Fitting a nanobody to Replication factor A protein 3

The site on Replication factor A protein 3 from Lichtheimiaceae posed a mixed chemical problem: an aspartate lay among nonpolar and aromatic side chains, beside a stretch rich in lysine and arginine. A binder had to cover greasy surface without stranding charges. All structures and binding effects here are model predictions, not experimental findings.

Target sequence: MPAVNTLTVHSLIPDQYGIDIVVKVVHPIVSVELDDNGKKVRVYEHLVGDATGCIILKSQQDLKGVIRIKKGYTQIIDGYLRLVVTNENMESISDNNVNVLLQNNLSTIKFVRKI

Starting nanobody: QVQLVESGGGLVQPGGSLRLSCAASGSDFSSYNHGWYRQAPGKQRELVAHINYRGNEDYADSVKGRFTISRDNAKNTVYLQMNSLKPEDTAVYYCNERIYSYRGGGGLYGEYSESWGQGTQVTVSS

A model of the two together, with the target as the first chain:
Amino acid sequence: MPAVNTLTVHSLIPDQYGIDIVVKVVHPIVSVELDDNGKKVRVYEHLVGDATGCIILKSQQDLKGVIRIKKGYTQIIDGYLRLVVTNENMESISDNNVNVLLQNNLSTIKFVRKI
Amino acid sequence: QVQLVESGGGLVQPGGSLRLSCAASGSDFSSYNHGWYRQAPGKQRELVAHINYRGNEDYADSVKGRFTISRDNAKNTVYLQMNSLKPEDTAVYYCNERIYSYRGGGGLYGEYSESWGQGTQVTVSS
């Protein structure tokens, strides 16, 4: 059987699609209500990670524990990297054996346009 | 410095096919992320297909199963194969390339460069 080719956090790059990754939710950061084309939606950001690093996850769910993300993607938002996922592309995993490397946070890097 | 030149657009009947090409000038083509976008009159530009430097592909829901992005690194060219074309696919199609680089050590920041082509018209009409 082929192994599931699950990515690690440190290997994530901007403009990456089809991300299948297992992460642990470390803590919430913020929730905000936004206007999406006349509809009000609540957006959450959580710090998530694995043994290789951490990244801010943007979603529409309040999350806990270990989750598997399928068809996630990365995006630069206001200059900073985010992992993004829709609700139907997440599932909870009961295995809590995931360590998080907090010192390697990919979302702290500011991207600016090269002149 | 990078120039992107799209070609392959035209008039086609519904159900037909077109293959768009985007020739990129410059070095290091295989390190760029590439995308095809489209803009119909009075509408916002939207992503159609994307392929990153690692070869990961993504597609807008409206074109999945009908369009295929690919590239030929030896020719510095990105392609969009468009099959089963519909009138709603009518738009100007733009090629995009973007590259990211990281700077510094423990206080890292990033840079990106982005280029757009001038566009090629695709018209699907009976």
């Amino acid at each position: 059987m082929p192994a599931v080719n699950t990515l690690t956090v440190h290997s994530l790059i901007p403009d990456q699609y089809g991300i299948d990754i297992v992460v642990k939710v470390v803590h919430p950061i913020v929730s905000v209500e936004l206007d999406d084309n006349g509809k009000k939606v609540r957006v959450y950001e959580h710090l998530v990670g694995d043994a290789t690093g951490c990244i801010i996850l943007k979603s529409q769910q309040d999350l806990k524990g270990v989750i598997r993300i399928k068809k996630g993607y990365t995006q630069i938002i206001d200059g900073y990297l985010r992992l993004v996922v829709t609700n139907e592309n997440m599932e909870s995993i009961s295995d809590n054996n995931v360590n998080v490397l907090l010192q390697n946070n990919l979302s702290t890097i500011k991207f600016v346009r090269k002149i | 410095q990078v120039q992107l030149v799209e070609s392959g657009g035209g008039l086609v009947q519904p159900g037909g096919s077109l293959r768009l090409s985007c020739a990129a000038s410059g070095s290091d083509f295989s390190s760029y992320n590439h995308g095809w976008y489209r803009q119909a009159p009075g509408k916002q530009r939207e992503l159609v297909a994307h392929i990153n430097y690692r070869g990961n592909e993504d597609y807008a829901d409206s074109v999945k199963g009908r369009f295929t992005i690919s590239r030929d690194n030896a020719k510095n060219t990105v392609y969009l194969q468009m099959n089963s074309l519909k009138p709603e696919d009518t738009a100007v199609y733009y090629c995009n390339e973007r590259i990211y680089s990281y700077r510094g050590g423990g206080g890292l920041y990033g840079e990106y460069s982005e280029s757009w082509g001038q566009g090629t018209q695709v018209t699907v009409s009976s």

Numbering runs sequentially along each chain, with no antibody scheme.

The first step combined N56L in CDR2 with E111Q and E114N in CDR3. Against the starting design, the variant was predicted to bind far more weakly. Binder Glu111 had rested on target Lys114, while the other swapped residues only grazed the target. Losing acids near a basic stretch may have hurt, but no reliable pose emerged to show it.

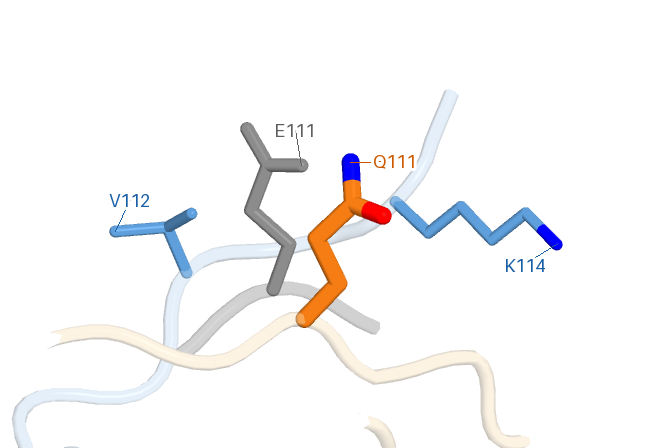
E111Q near target Val112 and Lys114, with the old side chain gray, the new one orange and target residues blue. These views use one predicted model apiece and draw its polar contacts as dashes; the text counts only contacts that most of the models share.

Next came Y100W and G110S in CDR3; predicted binding deteriorated sharply. Binder Tyr100 had lain against target Pro14, Asp15, Ile76 and Phe111, hydrogen-bonding to Asp15. Binder Gly110 had paired its backbone with target Lys110 and Val112. Either larger residue might have crowded the fit, though the variant could not be placed confidently.

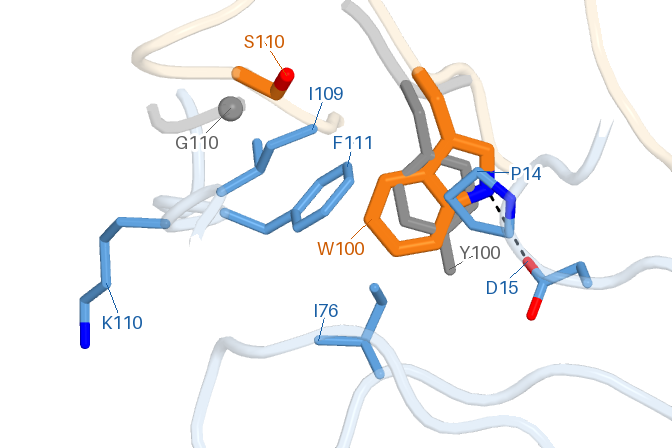
Y100W and G110S with target Pro14, Asp15, Ile76, Ile109, Lys110 and Phe111.

For N56Y in CDR2 with R103Y and S113A in CDR3, the binding outlook was likely negative. Binder Arg103 had sat near the like charge of target Lys114, and the other positions made only glancing contact. Removing that repulsion seemed chemically reasonable, and without a dependable pose the decline went unexplained.

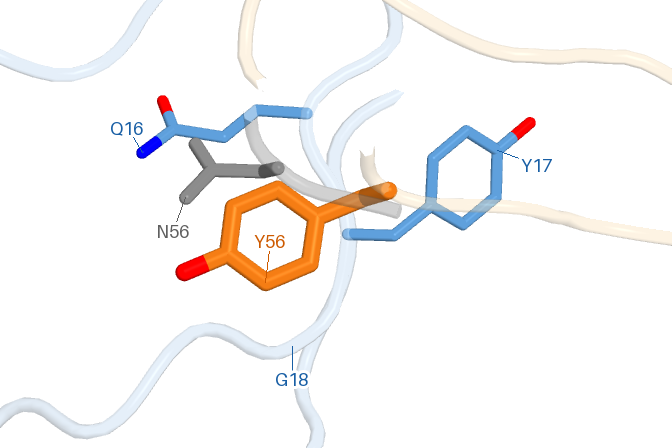
N56Y beside target Gln16, Tyr17 and Gly18.

The variant with N52H and Y53M in CDR2 and R98L in CDR3 was modelled as a weaker binder, with an uncertain pose. Binder Asn52 had skimmed the target, Tyr53 had leaned on target Ile13, and Arg98 had formed a salt bridge with target Asp15. Leucine cannot pair with an acid, a plausible but unisolated cause.

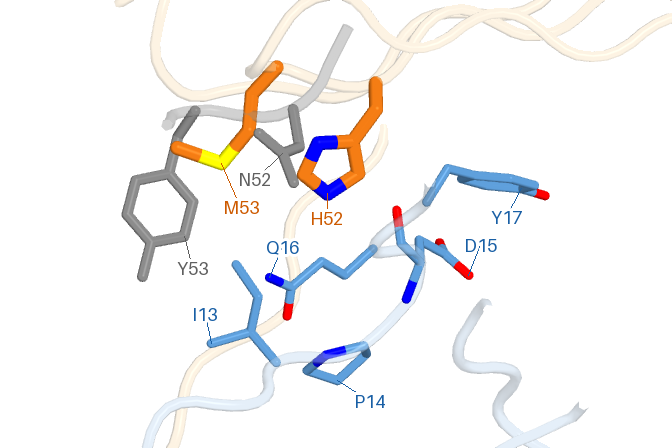
N52H and Y53M along target Ile13 through Tyr17.

With D58E in CDR2 and Y109L and G110E in CDR3, predicted binding fell steeply, and no trustworthy pose remained. Binder Asp58 had contacted target Tyr17, while Tyr109 had brushed the target next to Gly110's backbone pairing. Replacing that glycine again coincided with a large loss, perhaps because a side chain disturbed the pairing.

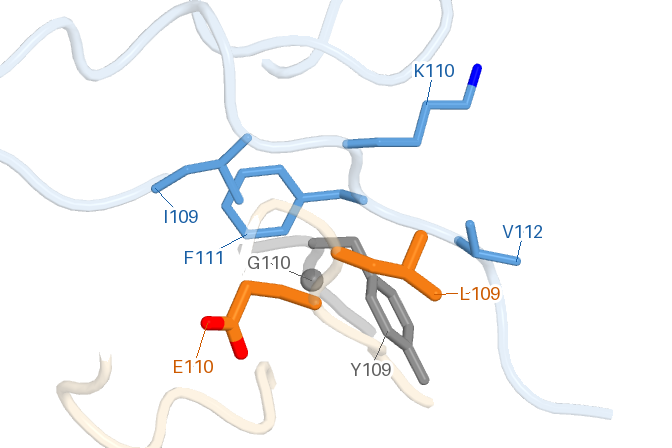
G110E and Y109L beside target Ile109 through Val112.

For D58F alone, the binding outlook was likely positive. Like the aspartate, binder Phe58 lay against target Tyr17, and framework Leu47 now joined it, although binder Glu111 slipped off target Lys114. An uncharged side chain probably suited the tyrosine ring better than a carboxylate. This became the best design so far.

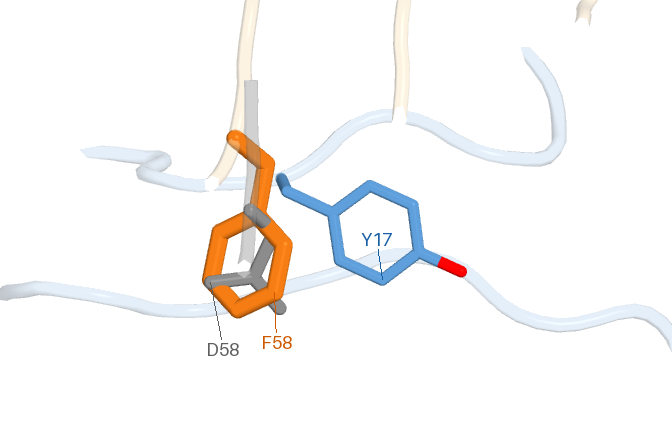
D58F against target Tyr17.

Versus that design, the variant with R54I in CDR2 and Y112Q in CDR3 was predicted to bind less tightly. Binder Arg54 had hydrogen-bonded to the backbone of target Ser11 and touched Ile13; isoleucine made no lasting contact. Binder Gln112 kept the backbone bonds to target Val112 and Lys114 but lost the tyrosine's packing on Phe111, Val112 and Arg113. Backbone pairing alone may not have been enough.

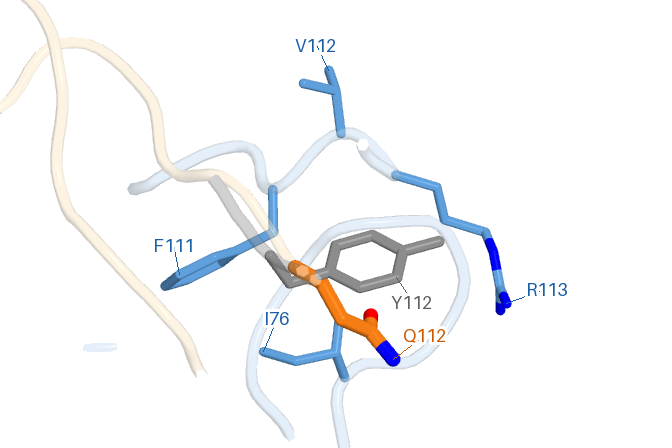
Y112Q with target Ile76, Phe111, Val112 and Arg113.

The next step made Y109F, G110S and E111H in CDR3; computed binding worsened greatly. Binder Tyr109 had covered target Val112, and Glu111 had been only lightly engaged. The pose was unreliable, as with each earlier replacement of the backbone-pairing Gly110, though that swap was never made alone.

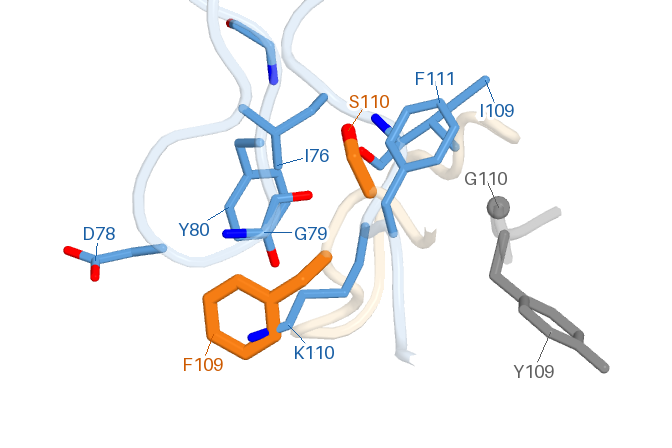
G110S and Y109F, the variant laid onto the earlier design's pose, with target Ile76, Asp78 through Leu81 and Ile109 through Phe111.

For E111L and S113Y in CDR3, the binding forecast was unfavorable. Binder Leu111 stayed as peripheral as the glutamate, while Tyr113 settled on target Lys114, which serine had hardly reached. The added packing evidently did not compensate, possibly because an acid near the lysine was gone.

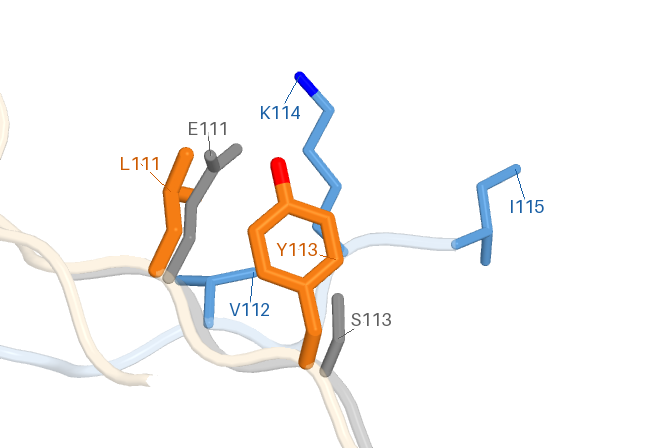
E111L and S113Y near target Val112, Lys114 and Ile115.

The variant with F58A in CDR2 and Y100F in CDR3 was expected to bind about as well as the best design so far. Binder Ala58 still touched target Tyr17. Binder Phe100 kept the tyrosine's packing but lost its hydrogen bond to target Asp15, which gained one from binder Asn33 in CDR1. Unless the effects cancelled, neither the ring at 58 nor the hydroxyl at 100 was essential. Neither swap was kept.

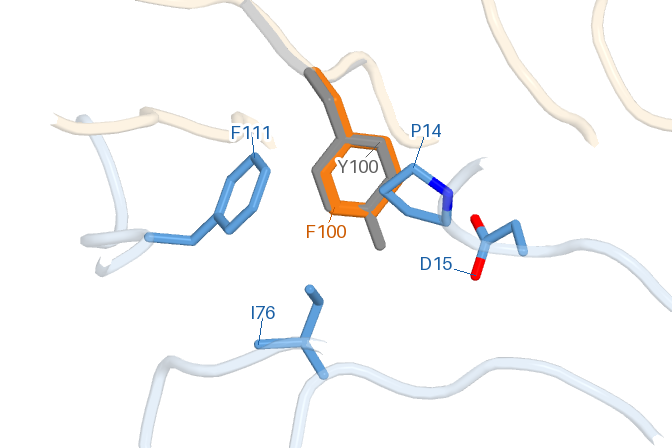
Y100F with target Pro14, Asp15, Ile76 and Phe111.

Y53P and F58Y in CDR2 then came with Y102P in CDR3; predicted binding dropped heavily, leaving no credible pose. Binder Tyr53 had contacted target Ile13, Phe58 target Tyr17, and Tyr102 target Ile109 and Phe111. The prolines removed aromatic surface and could have distorted both loops, so little could be concluded about F58Y.

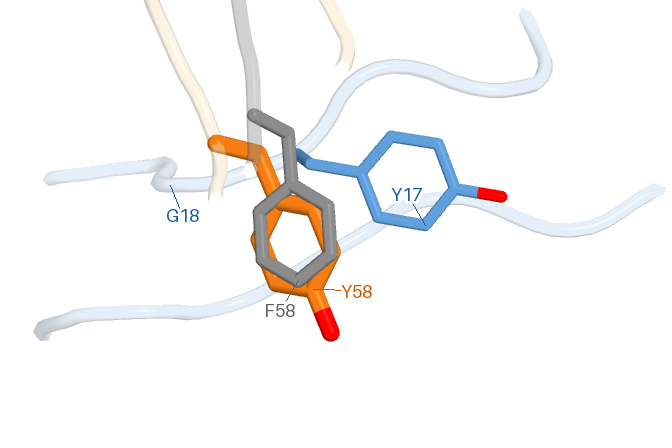
F58Y beside target Tyr17 and Gly18.

For R54Y in CDR2 and G107H in CDR3, the binding outlook was favorable. Binder Tyr54 gave up the arginine's contacts and merely grazed target Gln16, but His107 lay on target His10 and Ile109, where glycine had offered little. Hydrogen bonds formed from binder Asn33 to target Asp15, Asn52 to the Asp15 backbone, and His50 to Tyr17. Binder Leu47 and Tyr53 lost their packing, and Tyr100 its bond to Asp15. The gain may have come from this wider resettling, and both swaps were kept.

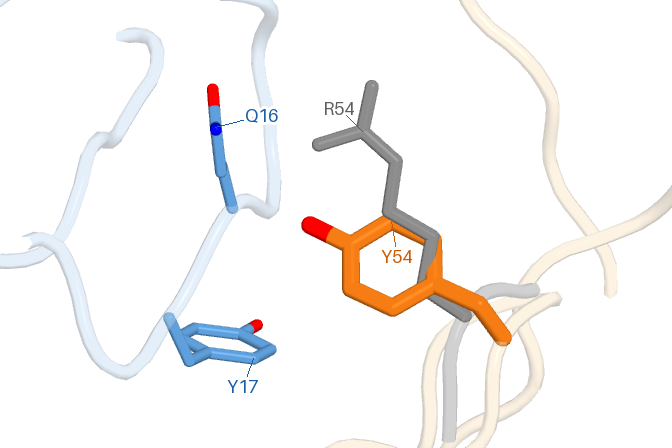
R54Y near target Gln16 and Tyr17, with the old binder laid onto the new pose.

Against this new best design, the variant with E57T in CDR2 and Y102F and S113E in CDR3 was predicted to bind more tightly. Binder position 57 remained marginal to target Tyr17. Binder Phe102 lost the tyrosine's hydrogen bond to the target Leu12 backbone, but added Pro14 to its contacts with Ile13, Ile109 and Phe111. Binder Glu113 formed a salt bridge with target Lys114. Nonpolar fit and charge pairing could each have helped; all three swaps were carried forward.

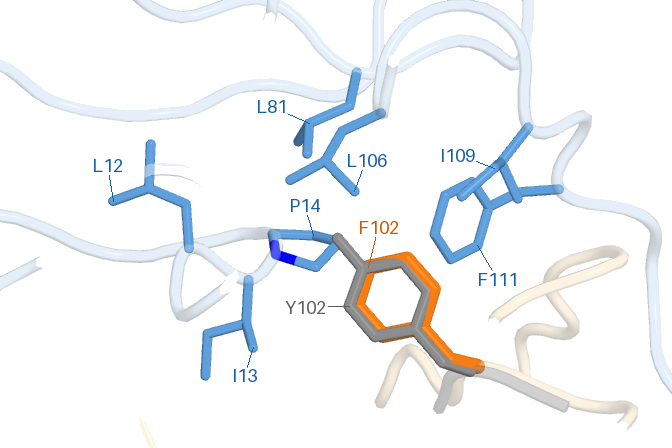
Y102F among target Leu12, Ile13, Pro14, Leu81, Leu106, Ile109 and Phe111.

With I99L alone in CDR3, modelled binding declined. Neither side chain touched the target consistently, so the contacts offered no explanation. Isoleucine's branching may have supported the loop between binder Arg98 and Tyr100.

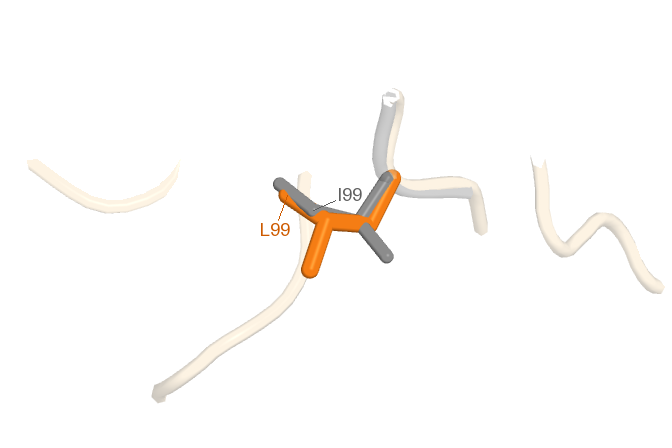
I99L, with no target residue close enough to be drawn.

For H50Y in CDR2 and E114Q in CDR3, the binding outlook was strongly negative. Binder Tyr50 still lay on target Asp15 and Tyr17, but hydrogen-bonded to Asp15 instead of Tyr17, and binder Asn52 came off Tyr17. Binder Gln114 lost the backbone hydrogen bond that Glu114 had made to target Arg113. Either disturbance could have been responsible.

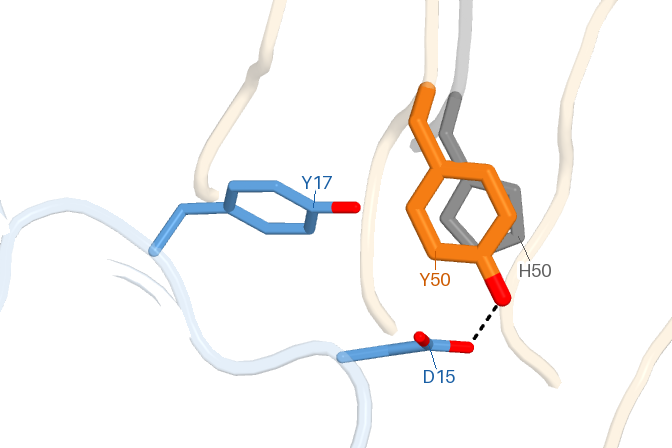
H50Y with target Asp15 and Tyr17.

The variant with T57E in CDR2 and F102Y and E113Y in CDR3 was predicted to bind much more weakly than the best design so far. Binder Glu57 made no persistent contact, Tyr102 lost target Ile13 and Pro14, and Tyr113 touched target Lys114 without a salt bridge. Binder His107 also left target His10. Although binder Arg103 no longer crowded Lys114, the lost packing and charge pair apparently mattered more.

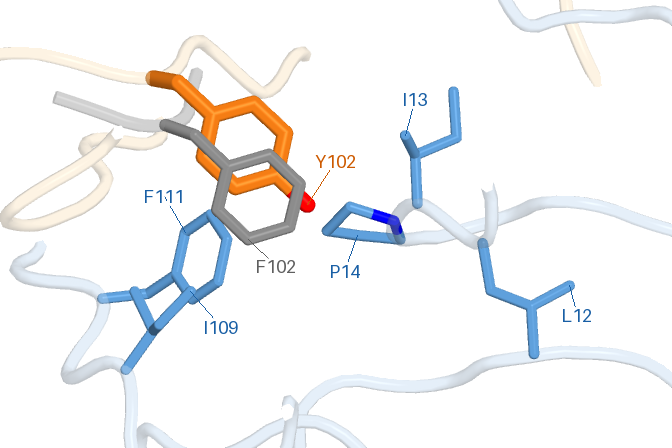
F102Y with target Leu12, Ile13, Pro14, Ile109 and Phe111.

The best design overall carried R54Y, E57T, D58F, Y102F, G107H and S113E. It had a confidently modelled interface and was predicted to bind far better than the start.

Final nanobody: QVQLVESGGGLVQPGGSLRLSCAASGSDFSSYNHGWYRQAPGKQRELVAHINYYGNTFYADSVKGRFTISRDNAKNTVYLQMNSLKPEDTAVYYCNERIYSFRGGGHLYGEYEESWGQGTQVTVSS

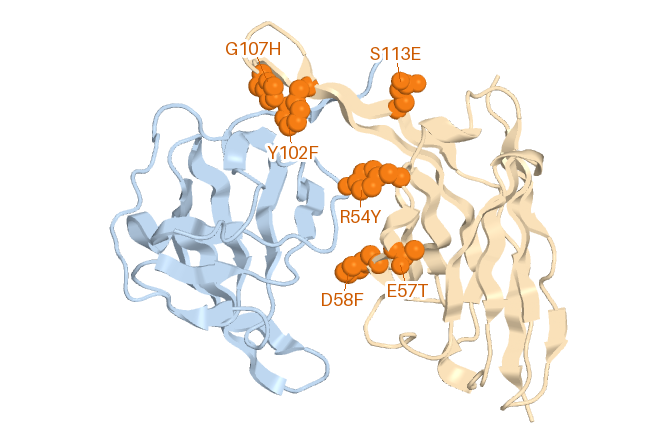
The whole final complex, target pale blue and binder pale orange, with side chains that differ from the start as orange spheres.

The predictions favored aromatic rings at binder positions 100 and 102, covering target Ile13, Pro14, Ile76, Ile109 and Phe111, with phenylalanine at 102 and His107 reaching target His10. Target Asp15 was met by binder Arg98, Asn33 and Asn52, and target Tyr17 by binder His50 and an uncharged residue at 58, the clearest isolated gain. Along target Lys110 to Lys114, they favored backbone pairing through binder Gly110 and Tyr112, with acids at 111, 113 and 114.

They disfavored leucine at binder position 99. Less certainly, because these swaps came in groups, they argued against any side chain at 110, tryptophan at 100, tyrosine at 50 or 113, prolines at 53 and 102, and removing the charges that complement the target's.